Mutating a minibinder against translocon-associated protein subunit beta

The target is translocon-associated protein subunit beta from Attini ants, possibly just one domain of it.

Target sequence: MKWHILFIALTVLCATIYAEEEEEAARLLVSKQILNKYLVENMDIVIKYTIYNTGNVAALEVEITDNSFHPDHFTHVSGELNARIDRVPPYTNVSHTVVVRPRKFGYFNFTSAEVLYRRKEDAPRLQVAVSSEPGEGLIVAYRDYDKQFSSHVSYKIDIAEKRE

Starting binder sequence: MSKKFESPEEFKEEIVEKLKEALKELFGDDPEDIEVEIEGQKVKLDGNLPAVYVKIIKDGEEIDINLLPSKSSAEIFVEILKRRLR

This is the structural model for those sequences.
């Protein structure tokens, strides 16, 4: 066995081991959160998407798509449900906020958003990250919410009137 | 509130199971054409969450699908997988 062959094999082995320990790519994880403690019919619901890049390269052409807020059930107030972010640096996060209003009361299942991204500059295709989901929430009817608030005002007035 | 998984291992096990089912549906008993790497990791985001990273290599093309836990994440994963592998 010649020394040149042994040296070449050792060099290739070291380079292979070193390269396999760290892939150069973006790696996105996405959370989707409803920031409101209580959900009320015809009142603002604040949705926050946080995109975390746990990879060592910036994510490019990042596109958030959330088709779960159908117009029959929600009024769009602000923020983009299909948002584009040019770049998410390595080991950082960015957030995007959307505001909607539910048209109907009752239980609603808040599902995931999908995020597409290019994992590095010359990658031939976009990769996918699926957000966490907020889950099922109860949207309270406006009259029930308003009754609670009106009740507090009425109670204060009633106390004052009962001084007699 | 539908917290399905507390550990990356539990989440990974469900994704692996769904992956096997989907691959069998798409390709039958011919798995040698597809390489899969699956990693589970607990990540500190807005809480300690289990994450699953799926990398699929088919015909020299790499497909990454990254998941945080949700009630529907397994179904969404299968939908994306079938769309990307056809």
């Amino acid at each position: 066995m010649k020394w040149h062959i042994l040296f070449i094999a050792l060099t290739v082995l070291c380079a292979t081991i070193y390269a396999e320990e760290e892939e150069e790519a973006a790696r996105l994880l996405v959370s989707k959160q409803i920031l409101n403690k209580y959900l009320v019919e015809n009142m603002d619901i604040v949705i926050k998407y946080t995109i975390y890049n746990t990879g060592n390269v910036a994510a490019l052409e990042v596109e958030i798509t959330d088709n779960s807020f159908h117009p029959d059930h929600f009024t769009h107030v602000s923020g983009e449900l299909n948002a584009r972010i040019d770049r998410v640096p390595p080991y950082t996060n960015v957030s995007h906020t959307v505001v909607v209003r539910p048209r109907k009361f009752g239980y609603f299942n808040f599902t995931s958003a999908e995020v597409l991204y290019r994992r590095k500059e010359d990658a031939p295709r976009l990769q996918v990250a699926v957000s966490s989901e907020p889950g099922e929430g109860l949207i309270v009817a406006y009259r029930d919410y308003d009754k609670q608030f009106s009740s507090h005002v009425s109670y204060k007035i009633d106390i004052a009137e009962k001084r007699e | 509130m539908s917290k399905k998984f507390e550990s990356p291992e539990e989440f990974k096990e469900e994704i692996v199971e769904k992956l096997k089912e989907a691959l069998k549906e798409l390709f039958g008993d011919d798995p040698e054409d597809i390489e899969v790497e699956i990693e589970g990791q607990k990540v500190k985001l807005d809480g300690n969450l289990p994450a699953v990273y799926v990398k699929i290599i088919k015909d020299g093309e790499e497909i990454d699908i990254n998941l945080l836990p949700s009630k529907s994440s397994a179904e969404i994963f299968v939908e994306i997988l079938k769309r990307r592998l056809r």

The site consists of target strands around Leu29 and Val130 and their neighbouring loops. The binder's third strand pairs with the backbone of target Val128 and Val130, while its other strands and second helix meet the surrounding side chains. All structures and binding outcomes here are computational estimates, and none has been measured. Each trial mutates the binder and is compared with the parent sequence, meaning the best design so far.

Trial 1. Tyrosine 53 to aspartate: a worse binder, by prediction. On the binder's second strand, Tyr53 lies against target Arg27 and Leu29. Aspartate forms a salt bridge with Arg27 but leaves Leu29, and the binder shifts, losing links to target Gln33 and Glu23 while making others. The charge pair apparently cannot replace the ring's broad surface.

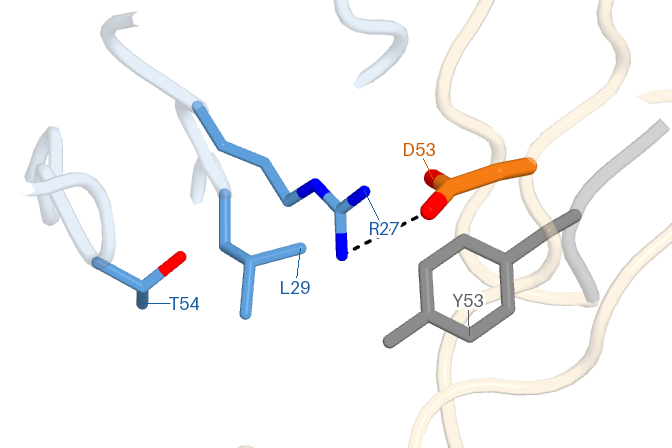
Tyrosine 53 to aspartate near target Arg27 and Leu29, with the old side chain gray, the new one orange and target residues blue. The close-ups each come from a single predicted structure, whose polar contacts are dashed; the text follows the consensus of the predictions, so the two can differ.

Trial 2. The tyrosine 53 to lysine variant is predicted to bind far less avidly than the parent sequence. No reliable binding arrangement emerges. Lysine removes the ring and would bring a positive charge near target Arg27, both plausible costs.

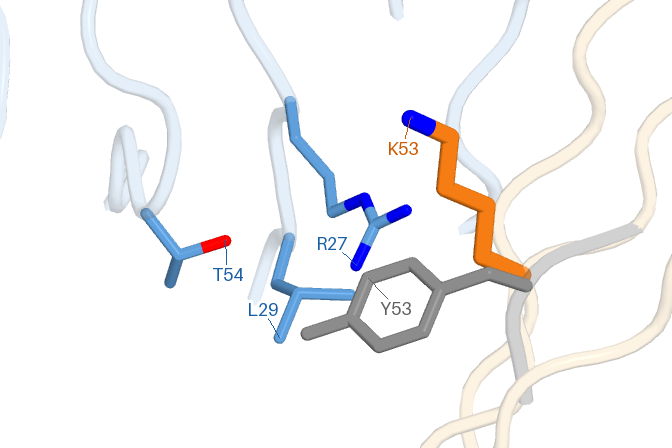
Tyrosine 53 to lysine, overlaid on the parent's pose, with target Arg27 and Leu29.

Trial 3. Carrying serine 70 to aspartate and lysine 71 to asparagine, the modelled complex appears far less stable. Both loop residues originally touch target Glu133. Asp70 hydrogen-bonds to its backbone but sets one negative charge beside another, while Asn71 loses the backbone hydrogen bond that Lys71 makes. Either mutation could be responsible.

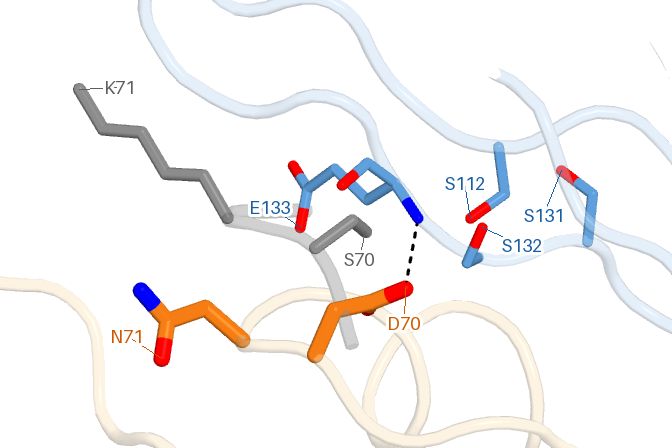
Serine 70 to aspartate and lysine 71 to asparagine, beside target Ser132 and Glu133.

Trial 4. For tyrosine 53 to isoleucine with glutamate 61 to alanine, predicted binding is greatly weakened. Ile53 still touches target Arg27 but misses Leu29. On the third strand, Ala61 rests against target Arg125 without glutamate's salt bridge. The two losses cannot be weighed separately.

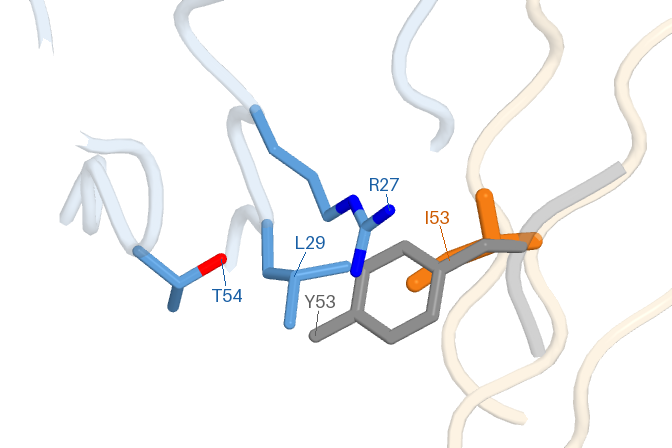
Tyrosine 53 to isoleucine, with target Arg27 and Leu29.

Trial 5. Glutamate 61 to aspartate: essentially no change in predicted binding. The shorter acid keeps the salt bridge to target Arg125, suggesting that either length serves, and binder Asp64 gains one to target Arg119. The parent sequence stays.

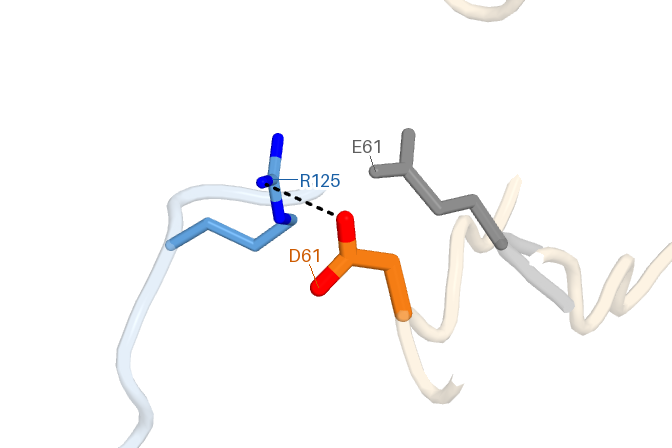
Glutamate 61 to aspartate, beside target Arg125.

Trial 6. The asparagine 66 to leucine variant is expected to bind much less avidly. Asn66 sits in the paired strand, touches target Ala129, and hydrogen-bonds to target Tyr117 and the Leu28 backbone. Leucine is similar in size but cannot make side-chain hydrogen bonds, which may be why no convincing complex is found.

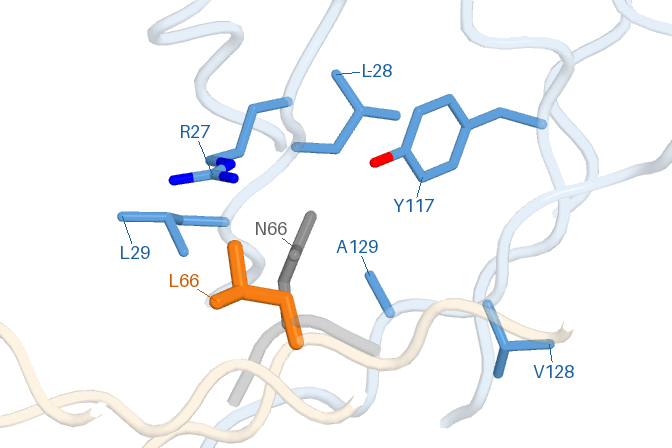
Asparagine 66 to leucine, among target Leu28, Tyr117 and Ala129.

Trial 7. With tyrosine 53 changed to histidine, the computed complex appears much less stable. The binder has no dependable placement. A smaller, more polar ring seems unable to cover target Arg27 and Leu29 as tyrosine does.

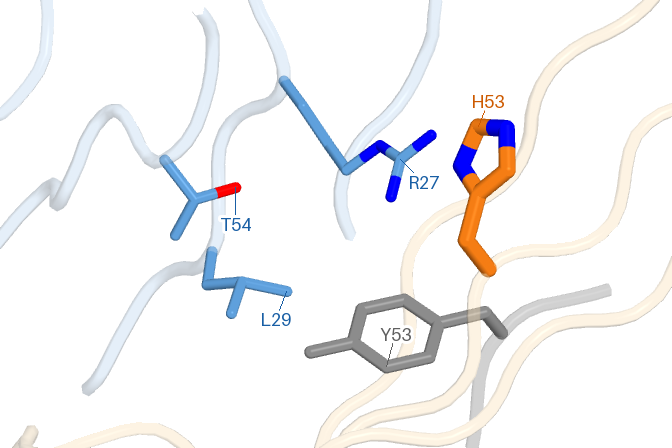
Tyrosine 53 to histidine, near target Arg27 and Leu29.

Trial 8. Glutamate 39 to aspartate with leucine 45 to alanine weakens predicted binding. On the first strand, Asp39 preserves the salt bridge to target Arg27. In the loop, Leu45 touches target Leu29 and Tyr52, whereas Ala45 reaches only Tyr52. Alanine may offer too little surface, but the shorter acid could also contribute.

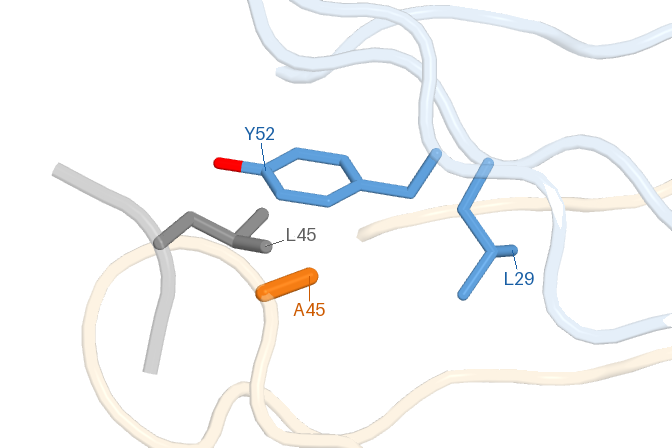
Leucine 45 to alanine, with target Leu29 and Tyr52.

Trial 9. Lysine 55 to tyrosine: predicted binding stays about the same. This second-strand position gives up its salt bridge to target Glu23 and makes no lasting new contact. Meanwhile, binder Glu62 no longer sits near the like-charged Glu23, and binder Asp64 pairs with target Arg119, perhaps offsetting the loss. The mutation is not kept.

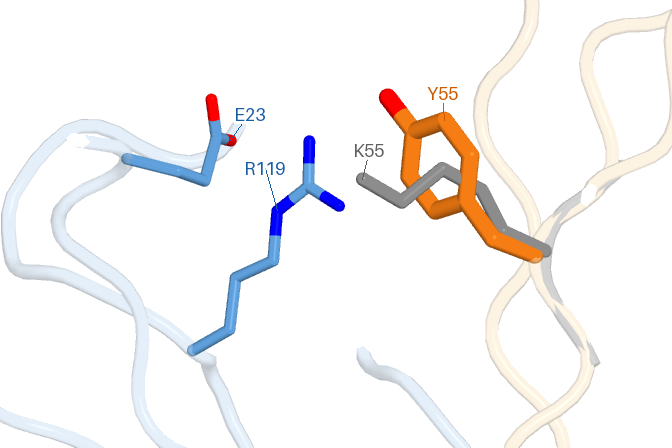
Lysine 55 to tyrosine, near target Glu23 and Arg119.

Trial 10. The leucine 67 to asparagine variant is predicted to bind far less avidly. Leu67, in the paired strand, rests on target Val130, as does Ile76 from the binder's second helix. A polar amide probably suits this hydrophobic cluster poorly, and the variant yields no trustworthy pose.

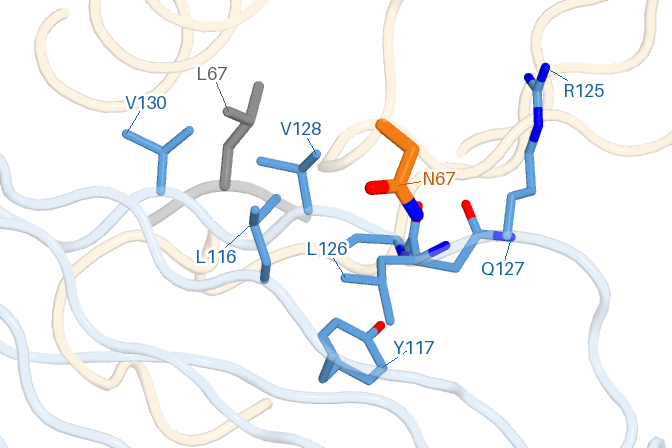
Leucine 67 to asparagine, overlaid on the parent's pose, with target Leu116, Val128 and Val130.

Trial 11. Carrying isoleucine 65 to glutamate, the modelled complex appears far less stable. Ile65, on the third strand, only grazes target Val128. Glu65 forms salt bridges with target Arg27 and Arg119, but lies near the acidic Glu23 in a shifted pose. Binder Glu39 loses target Arg27, and binder Tyr53 loses target Leu29, so the new charge pairs seem to come at the expense of the original fit.

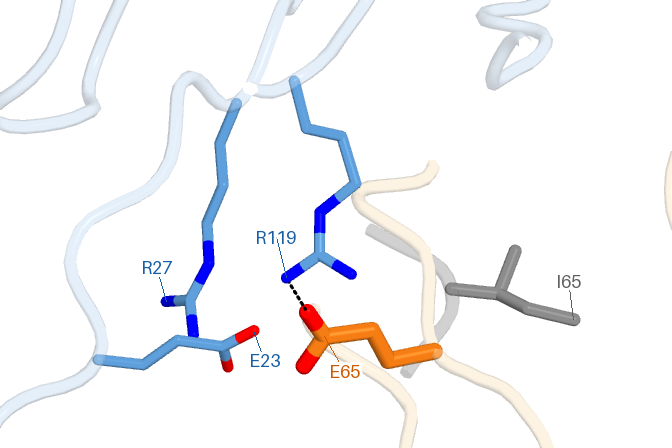
Isoleucine 65 to glutamate, with the old binder overlaid on the new pose, near target Glu23, Arg27 and Arg119.

Trial 12. Valine 16 to glutamate with proline 31 to leucine improves predicted binding. Neither position, in the binder's first helix and a loop respectively, holds a steady target contact before or after. Elsewhere, binder Glu62 and Arg84 gain packing against target Arg119 and Val128. The effect is presumably indirect and cannot be assigned to either mutation. Both enter the parent sequence.

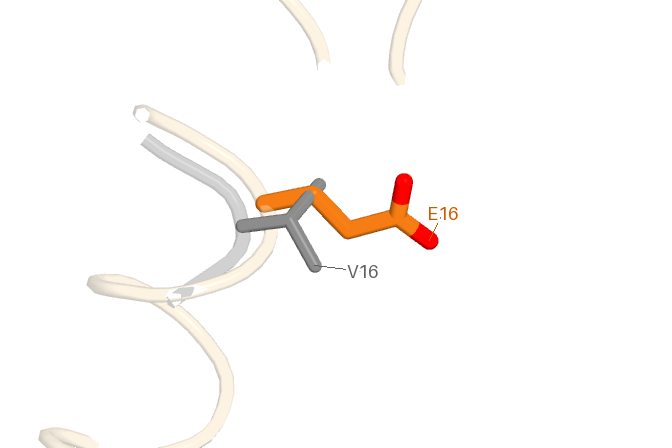
Valine 16 to glutamate, with no target residue close enough to draw.

Trial 13. Aspartate 46 to proline with leucine 68 to alanine: a much worse binder, by prediction. In this parent, loop residue Asp46 only brushes the target, while Leu68 on the third strand contacts target Leu29, Val30, Ser31 and Ser132. No credible complex emerges. Removing that hydrophobic bulk is a likely cause, although proline could also distort the loop.

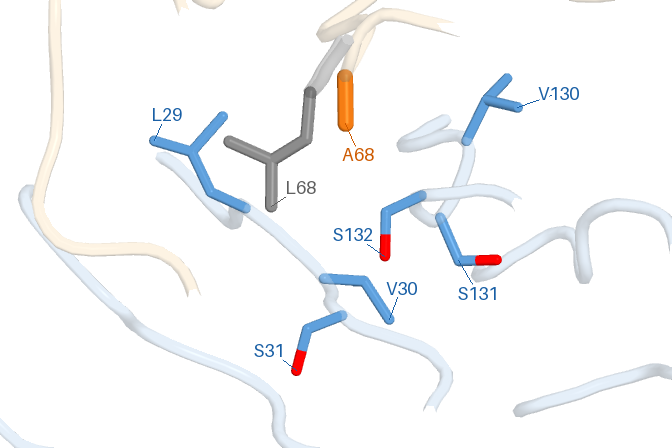
Leucine 68 to alanine, with target Leu29, Val30, Ser31 and Ser132.

Trial 14. The variant with alanine 51 to phenylalanine and serine 70 to asparagine is expected to bind far less avidly. Ala51, on the second strand, touches target Leu29. Phe51 also reaches target Arg27, but the pose moves and binder Tyr53 loses Leu29. Asn70 stays against target Glu133, as serine does. The added ring may crowd Tyr53, though neither mutation is tested alone.

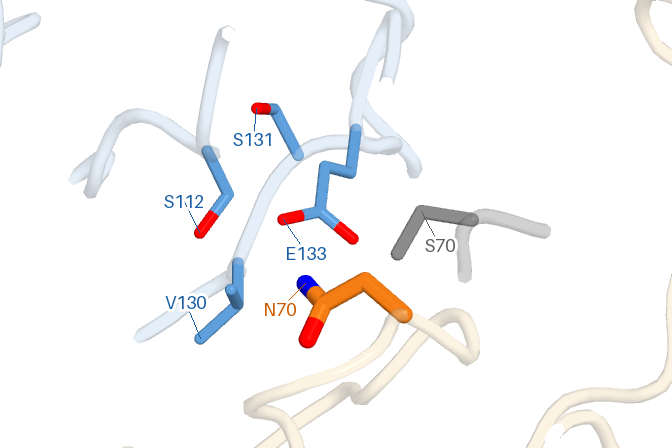
Serine 70 to asparagine, near target Ser131 and Glu133.

Trial 15. With isoleucine 65 changed to valine, the computed complex appears less stable. Both side chains make only glancing contact with target Val128, so the contacts do not explain the decline. Taken with trial 11, this suggests that isoleucine may support the binder's own structure behind the paired strand.

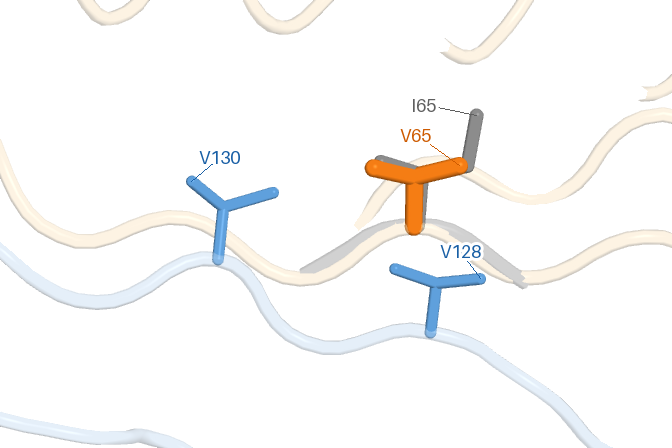
Isoleucine 65 to valine, near target Val128 and Val130.

Trial 16. Aspartate 64 to threonine leaves predicted binding about unchanged. Threonine keeps this strand position's backbone hydrogen bonds with target Gln127 and Val128 and adds a side-chain bond to Gln127. Other contacts fade, including binder Ser72's hydrogen bond to target Glu133. The backbone seems to matter more here than the charge, and the parent sequence stays.

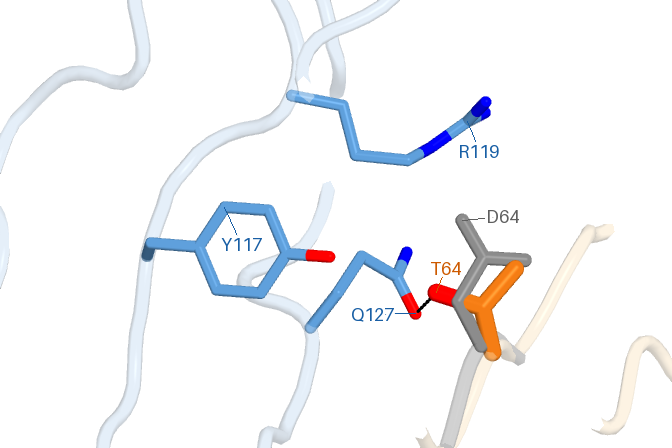
Aspartate 64 to threonine, with target Tyr117, Arg119 and Gln127.

Trial 17. Isoleucine 63 to leucine: a better binder, by prediction. On the third strand, Ile63 scarcely reaches target Gln127, whereas Leu63 lies against target Arg125. Leucine branches farther from the backbone, which may help it meet the arginine's hydrocarbon stem. Although binder Tyr53 loses a hydrogen bond to target Thr54 and binder Glu62 loses packing with target Arg119, Leu63 joins the parent sequence.

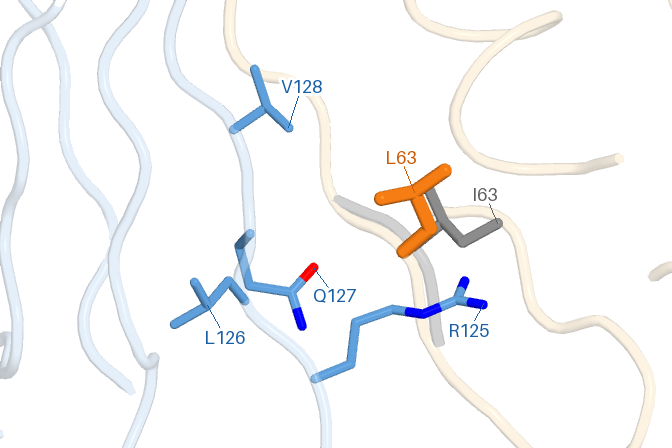
Isoleucine 63 to leucine, beside target Arg125 and Gln127.

Trial 18. The leucine 45 to valine variant is predicted to bind more avidly than the parent sequence. Valine keeps target Tyr52 and trades Leu29 for Ser31. Neighbouring binder Asp46 gains a hydrogen bond to target Ser132, while binder Leu68 and Ser72 lose contacts with target Val30 and Glu133. A compact branched side chain may seat the loop better, and leaving Leu29 seems unlikely by itself to explain trial 8. Val45 is kept.

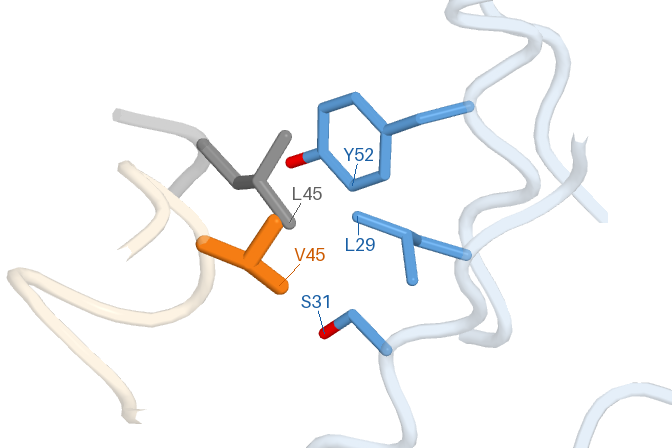
Leucine 45 to valine, with target Leu29, Ser31 and Tyr52.

The best design overall carries valine 16 to glutamate, proline 31 to leucine, leucine 45 to valine and isoleucine 63 to leucine. Its interface is confidently modelled, and its predicted binding is far better than that of the starting design.

Final binder sequence: MSKKFESPEEFKEEIEEKLKEALKELFGDDLEDIEVEIEGQKVKVDGNLPAVYVKIIKDGEELDINLLPSKSSAEIFVEILKRRLR

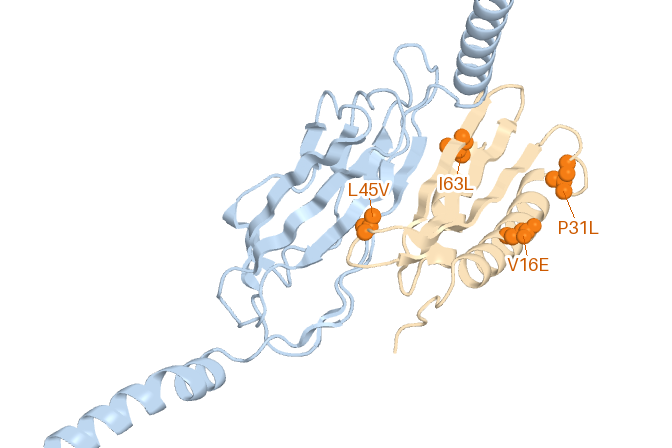
The whole final complex, with the target pale blue, the binder pale orange and the mutated side chains as orange spheres.

Against this target, the predictions favor a binder strand paired with target Val128 and Val130 through positions 64, 66 and 68. Along it, they favor leucine at 63 against target Arg125, isoleucine at 65, the hydrogen-bonding amide of asparagine at 66, and leucine at 67 against target Val130. Leucine at 68 appears useful too, though it is only changed alongside another residue. Around the strand, they prefer tyrosine at 53 over target Arg27 and Leu29, and valine at 45 beside target Ser31 and Tyr52. The final model also retains salt bridges from binder Glu39, Lys55, Glu62 and Arg83 to target Arg27, Glu23, Arg119 and Glu114, respectively. Aspartate at 61, tyrosine at 55 and threonine at 64 are each tolerated.

The predictions disfavor replacing Tyr53, removing the amide at 66, and putting polar side chains at 65 or 67, even when new salt bridges result. Paired mutations also suggest caution with a bulky residue at 51 or an acid at 70 beside target Glu133. What they favor most is preserving the strand pairing and making modest changes in side-chain shape at its edges.